How can a small helical protein grip a surface where greasy side chains lie among amides, charges and exposed backbone? It has to cover the nonpolar patches without stranding polar groups away from water. The target here is a cyanobacterial cytochrome c, and the site spans both helices and loops.

Target sequence: MLVGVHHIQAADPYIQAVLTLEGHKERGQGIFQMNCAVCHGIEAQGEVGPSLLGVSARKSKAKLIRQVVSGETPPMPQFQPDPQDMADLLQYLETL

Starting binder: SERLARMILQAVRRLSRFFTALARALLAEGTPGAIREGIRIARIMLRYIDRMLALLRREGADPAIIREVERIGRDFERDILRRLERALQ

Predicted structure:
Amino acid sequence: MLVGVHHIQAADPYIQAVLTLEGHKERGQGIFQMNCAVCHGIEAQGEVGPSLLGVSARKSKAKLIRQVVSGETPPMPQFQPDPQDMADLLQYLETL
Amino acid sequence: SERLARMILQAVRRLSRFFTALARALLAEGTPGAIREGIRIARIMLRYIDRMLALLRREGADPAIIREVERIGRDFERDILRRLERALQ
């Protein structure tokens, strides 16, 4: 039974939409290059922003989505891609 | 391809506003260390814009999108990087 997951997902329709989609890591890498690498480095090693290596082991998918879209982790800019692009980005982040 | 080009333009616009605000804060702090950090991040942003232009051109993007990204880069270099460089002198 997915009661706990349903509770978290039902609180945010955007997160629900993202988590139901299959991510494509090659497209996710492109999205990372366009939106993230300027601060986090081309290899996610950190530069203006911190390293993202191992980030998916440290944070749940829901927390990662919130962090990317919220703009509440200064100085990281707010970024809300469509749900498929976010799913692709998350799949790429899993490889880090 | 047209979707990719619009995604790039949106990213460049968003990040240009963010890096402009960050660089202006560092310029306002005014210490040589802050100004040098401002120059460093401004050069990172300009290299990013150059990478996005290279990608747009390789993909045969709408020339209007390419021109707009070029304009953003020129304005950022003039209004941000050059101002920081003068302030360090």

All structures and outcomes below are computed, and none has been confirmed by experiment. Every swap is in the binder, and each mutant is made from and compared with the baseline, the best design so far.

Leu15, in the binder's first helix, rests against target Asn35 and Val38. What does Leu15Asn do?

Prediction: The swap is expected to enhance affinity, and the mutant becomes the baseline. Asn15 keeps the Val38 contact, while binder Phe19 and Ile41 now reach target Val48. A small amide may suit this partly polar spot and let the helices settle differently.

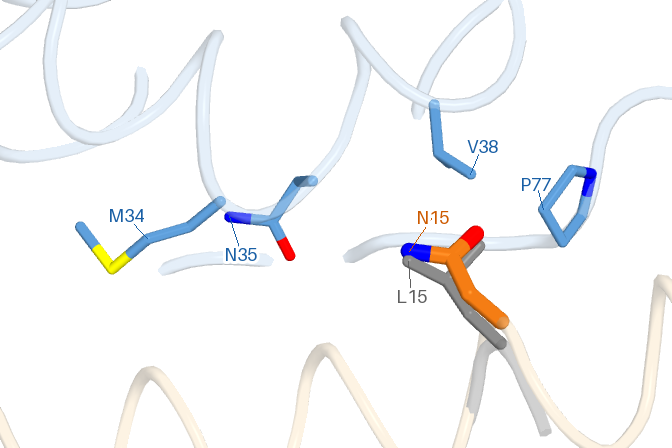
Leu15Asn near target Asn35 and Val38, with the old side chain gray, the new one orange and target residues blue. Throughout, dashed lines are the polar contacts of just the one model drawn; a bond that most other predictions lack is treated as absent in the text.

Ile41, in the second helix, touches target Val48. How does Ile41Val compare?

Prediction: It scores about level with the baseline, which stays. Valine still reaches Val48, so the extra carbon seems dispensable.

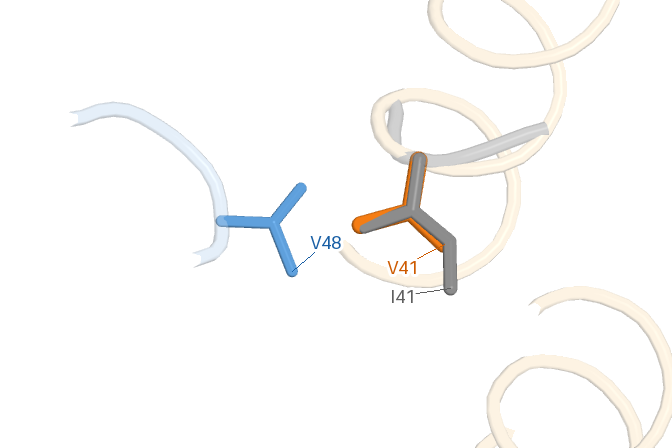
Ile41Val beside target Val48.

In the same helix, Tyr48 lies against target Met34 and Val38 and hydrogen-bonds to the Met34 backbone, while Arg51 touches target Ile42. What follows from Tyr48Lys/Arg51Lys?

Prediction: The pair is predicted to weaken binding greatly, leaving no reliable bound arrangement. Lysine is probably a poor substitute for tyrosine's ring and hydroxyl, but either swap could contribute.

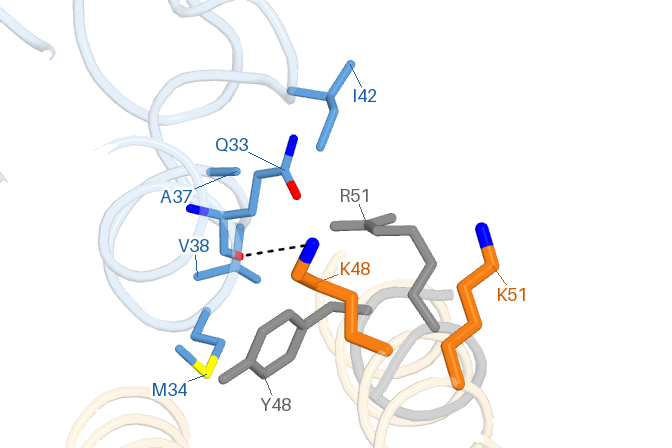
Tyr48Lys/Arg51Lys with target Met34, Val38 and Ile42.

Ile8, in the first helix, also meets target Met34. What is the effect of Ile8Lys?

Prediction: It is predicted to be tolerated, with no gain to carry forward. Lys8 still touches Met34, plausibly through its hydrocarbon stem, although binder Leu4 loses Met34 and Arg51 loses target Ile42.

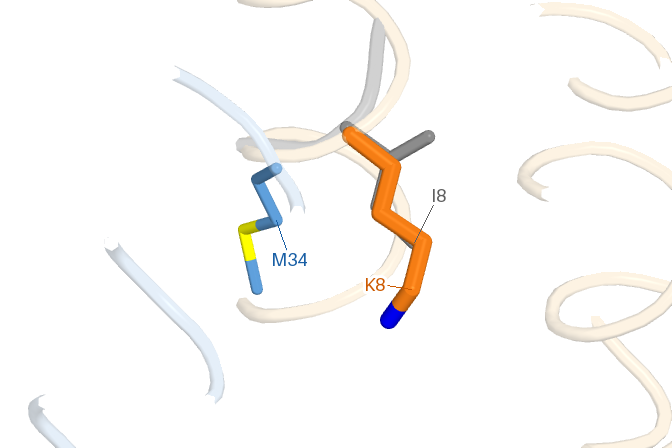
Ile8Lys beside target Met34.

Met7 and Tyr48 approach target Met34 from different helices. How does Met7Phe/Tyr48His fare?

Prediction: The modelled interaction gets weaker. Phe7 adds contacts with target Asn35 and Phe79, but binder Ala11 loses Met34, and His48 keeps the packing without the backbone hydrogen bond. The missing bond or crowding by Phe7 could be responsible.

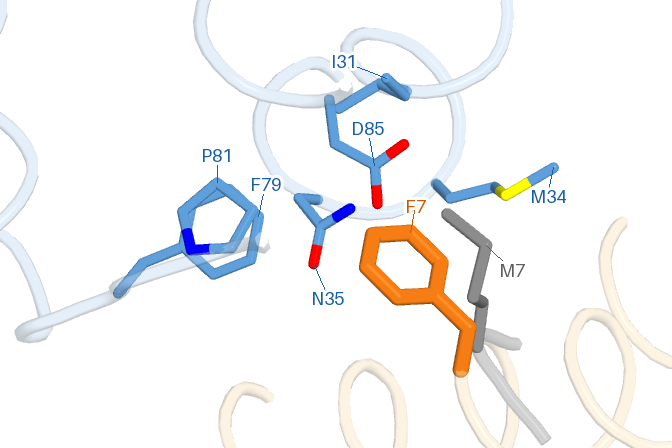
Met7Phe with target Ile31, Met34, Asn35 and Phe79.

Along the first helix, Leu4 touches target Met34, and Ala11 touches both Met34 and Asn35. What about Leu4Ser/Ala11Val?

Prediction: This mutant scores far below the baseline and cannot be placed on the target with confidence. Since the Leu4 contact disappears harmlessly in Ile8Lys, crowding by the branched valine is the likelier cause, though it is not tested alone.

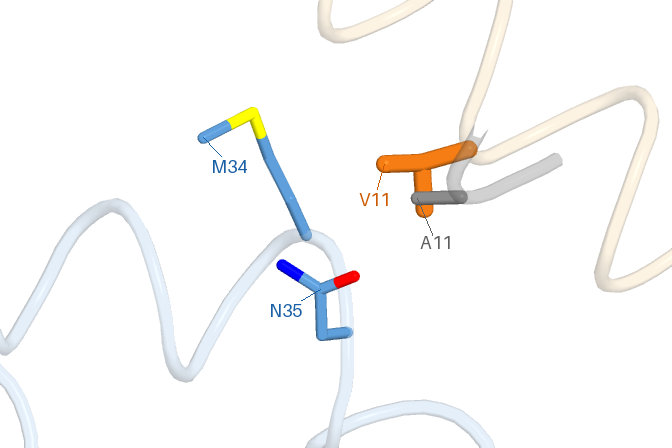
Ala11Val near target Met34 and Asn35.

Arg3 forms salt bridges with target Asp82 and Asp85 but sits near the positive Arg27. Phe19 covers target Val38, Cys39 and Val48. What does Arg3Gln/Phe19Tyr do?

Prediction: It is expected to reduce affinity. Gln3 finds no lasting partner, and Tyr19 gains a hydrogen bond to the Val38 backbone but loses Val48. The new bond apparently does not repay what the two swaps give up.

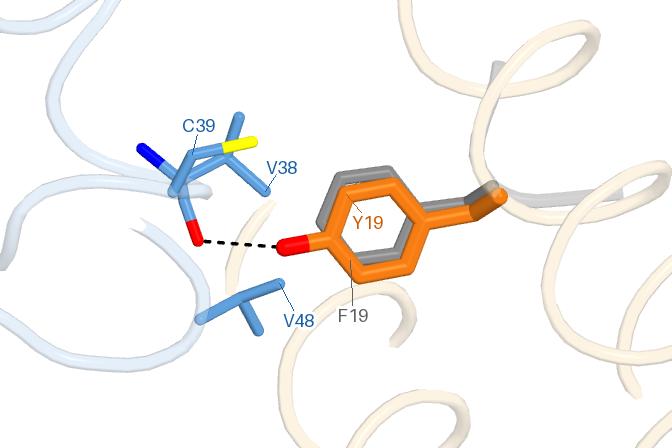
Phe19Tyr with target Val38, Cys39 and Val48.

Arg14, in the first helix, hydrogen-bonds to target Asn35 and lies along Pro77 and Phe79. How does Arg14Tyr perform?

Prediction: The swap is predicted to be severely damaging. Tyr14 only grazes target Gln78, and binder Phe18 loses Pro77. A rigid ring seems unable to reproduce arginine's combination of flexible stem and hydrogen-bonding tip.

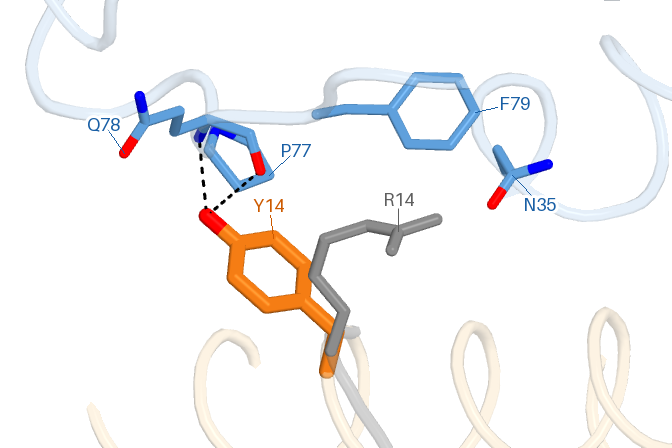
Arg14Tyr with target Asn35, Pro77, Gln78 and Phe79.

Arg3 sits among target Arg27, Asp82 and Asp85, and Ile44, in the second helix, contacts target Val38 and Glu47. What comes of Arg3Trp/Ile44Leu?

Prediction: The pair is predicted to strengthen binding, and both swaps enter the baseline. Trp3 spreads over target Arg27, Ile31, Met34 and Asp85 and hydrogen-bonds to Asp85. Leu44 keeps only Glu47, and binder Leu4 and Ala11 lose Met34. Broad packing and relief of charge repulsion may outweigh the lost salt bridges, though this mutant cannot separate the two swaps.

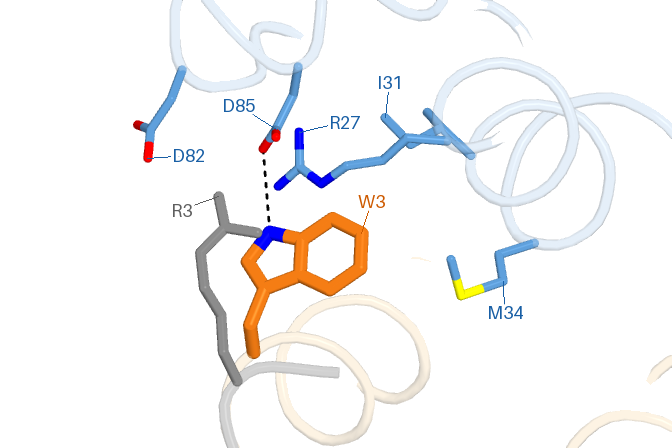
Arg3Trp with target Arg27, Ile31, Met34, Asp82 and Asp85.

Ile41 still rests on target Val48. What happens with Ile41Asp?

Prediction: The modelled interaction gets much weaker, and Asp41 hardly reaches Val48. Given that valine is tolerated here, the likely problem is a carboxylate facing a nonpolar partner, perhaps aggravated by the neighbouring target Glu47.

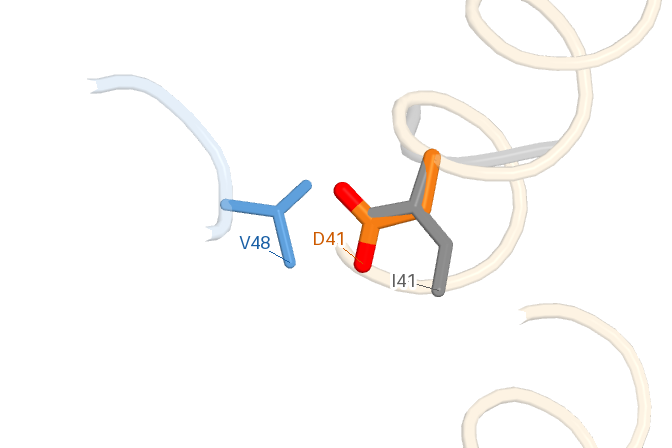
Ile41Asp beside target Val48.

Leu44 touches target Glu47, while Glu77, in the binder's third helix, has no stable target contact. What is the result of Leu44Ile/Glu77Tyr?

Prediction: Expected affinity is essentially unchanged, so the baseline stands. Ile44 regains target Val38, and Tyr77 finds no partner. Position 44 seems to accept either isomer, which points to Trp3 as the source of the earlier gain.

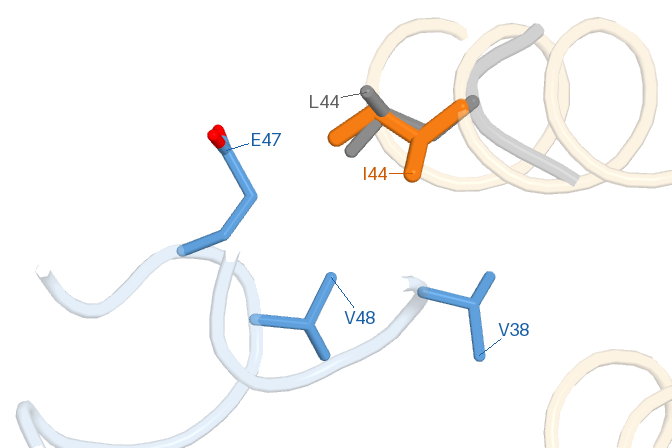
Leu44Ile with target Val38, Glu47 and Val48.

Met7 now nestles against target Ile31 and Met34. How does Met7Asn compare?

Prediction: It scores below the baseline. Asn7 merely brushes target Met34 and Asp85, although binder Leu4 recovers Met34. The short amide probably leaves this greasy patch poorly covered.

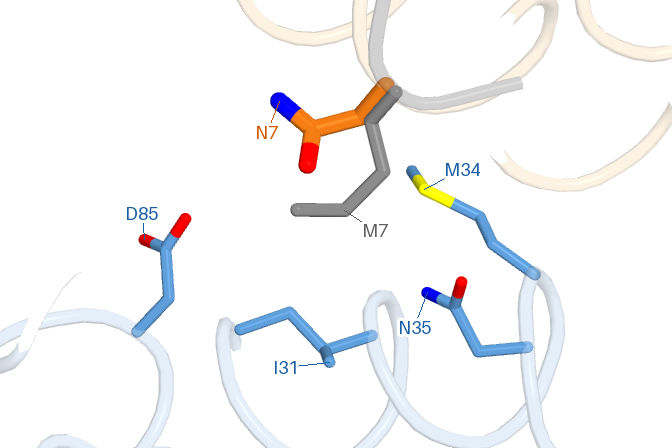
Met7Asn with target Ile31, Met34, Asn35 and Asp85.

Phe19 covers target Val38, Cys39 and Val48, and Arg40, in the second helix, forms a salt bridge with target Glu47. What does Phe19Asp/Arg40Tyr do?

Prediction: It is expected to reduce affinity sharply, and no convincing complex emerges. One swap puts charge against a nonpolar patch and the other removes a charge pairing, so either or both may be at fault.

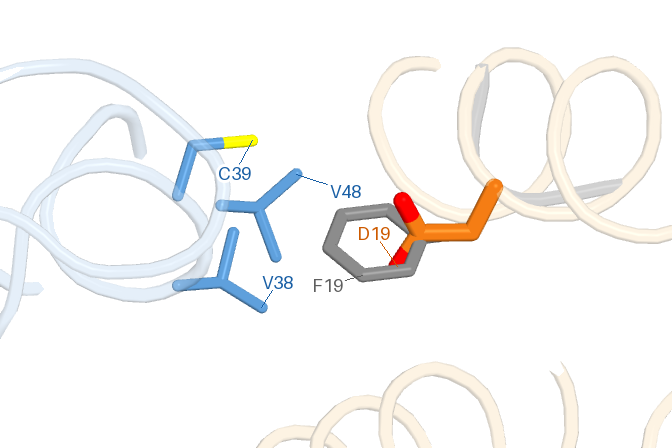
Phe19Asp, overlaid on the earlier design's pose, with target Val38, Cys39 and Val48.

Phe18, in the first helix, contacts target Cys39, Pro75 and Pro77. Glu37, in the second, has no consistent partner. How does Phe18Ala/Glu37Lys fare?

Prediction: The mutant is predicted to be highly advantageous and becomes the baseline. Ala18 touches only Pro77, and Lys37 makes no lasting contact, so the contacts do not explain the gain. Less bulk may ease the fit against the proline-bearing loop, or the charge reversal may help at a distance.

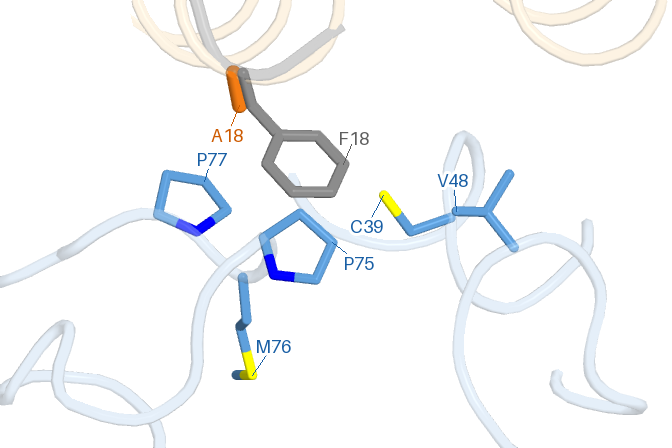
Phe18Ala with target Cys39, Pro75 and Pro77.

In this baseline, Asn15 hydrogen-bonds to the backbone of target Asn35 and touches Val38, while Arg51 lies against target Ile42. What follows from Asn15Asp/Arg51Phe?

Prediction: The pair is predicted to weaken binding drastically, with no dependable placement on the target. Aspartate lacks the amide's hydrogen-bond donor and may bury a charge, but Phe51 could share the blame.

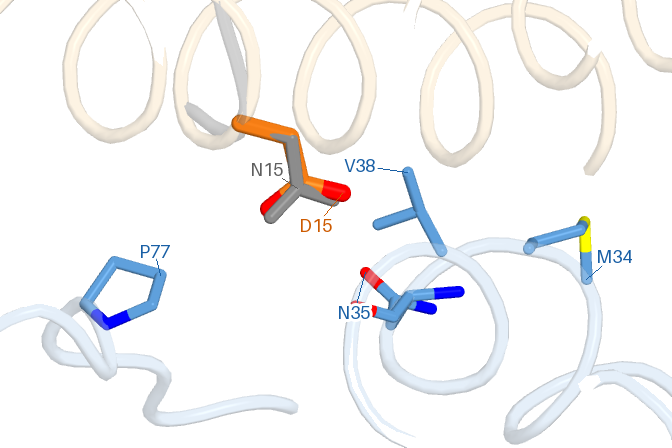
Asn15Asp, overlaid on the earlier design's pose, with target Met34, Asn35, Val38 and Pro77.

Arg14 retains its hydrogen bond to target Asn35 and its contacts with Pro77 and Phe79. What is the effect of Arg14Ile?

Prediction: The modelled interaction gets weaker. Ile14 holds only Pro77, and binder Met7 loses target Ile31. As with tyrosine, losing both the Asn35 bond and the Phe79 contact is the likely cost.

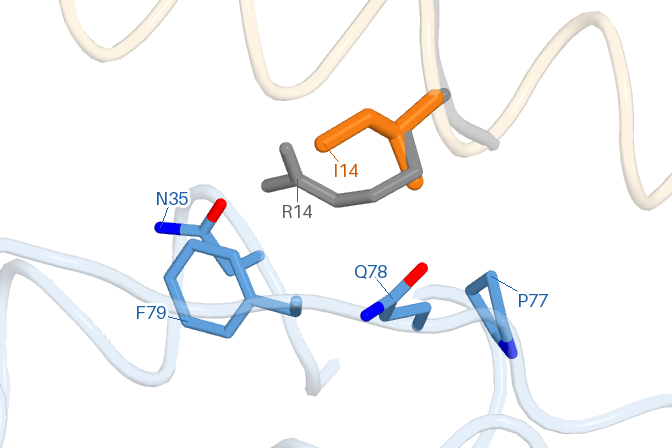
Arg14Ile with target Asn35, Pro77, Gln78 and Phe79.

The best design overall carries Arg3Trp/Leu15Asn/Phe18Ala/Glu37Lys/Ile44Leu. It scores far above the starting binder, and its interface is modelled with confidence.

Final binder: SEWLARMILQAVRRNSRAFTALARALLAEGTPGAIRKGIRIARLMLRYIDRMLALLRREGADPAIIREVERIGRDFERDILRRLERALQ

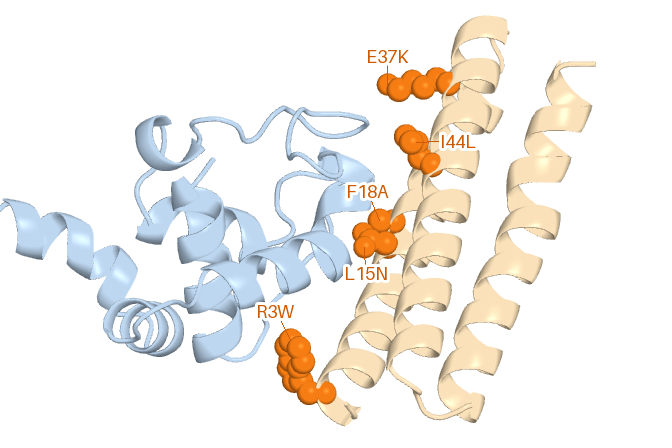
The whole final complex, with the target pale blue, the binder pale orange and side chains that differ from the start shown as orange spheres.

The predictions favor a binder that covers two nonpolar patches and satisfies the polar groups between them. Around target Ile31 and Met34, they favor Trp3, which also bonds to target Asp85, the flexible Met7, and Tyr48 with its backbone hydrogen bond. Over target Val38, Cys39 and Val48, they favor Phe19, joined at Val48 by isoleucine or valine at binder position 41. Target Asn35 is best served by the long, hydrogen-bonding Arg14 and the small, neutral Asn15. Binder positions 8 and 44 allow some variation.

Evidence from paired swaps is less certain, including that for Tyr48 and Phe19. It supports alanine at binder positions 11 and 18, Lys37 alongside Ala18, and keeping Arg40 and Arg51 opposite target Glu47 and Ile42. The predictions argue against a short polar residue at binder position 7, a ring or branched hydrocarbon at 14, and aspartate at 41 and probably at 15 and 19.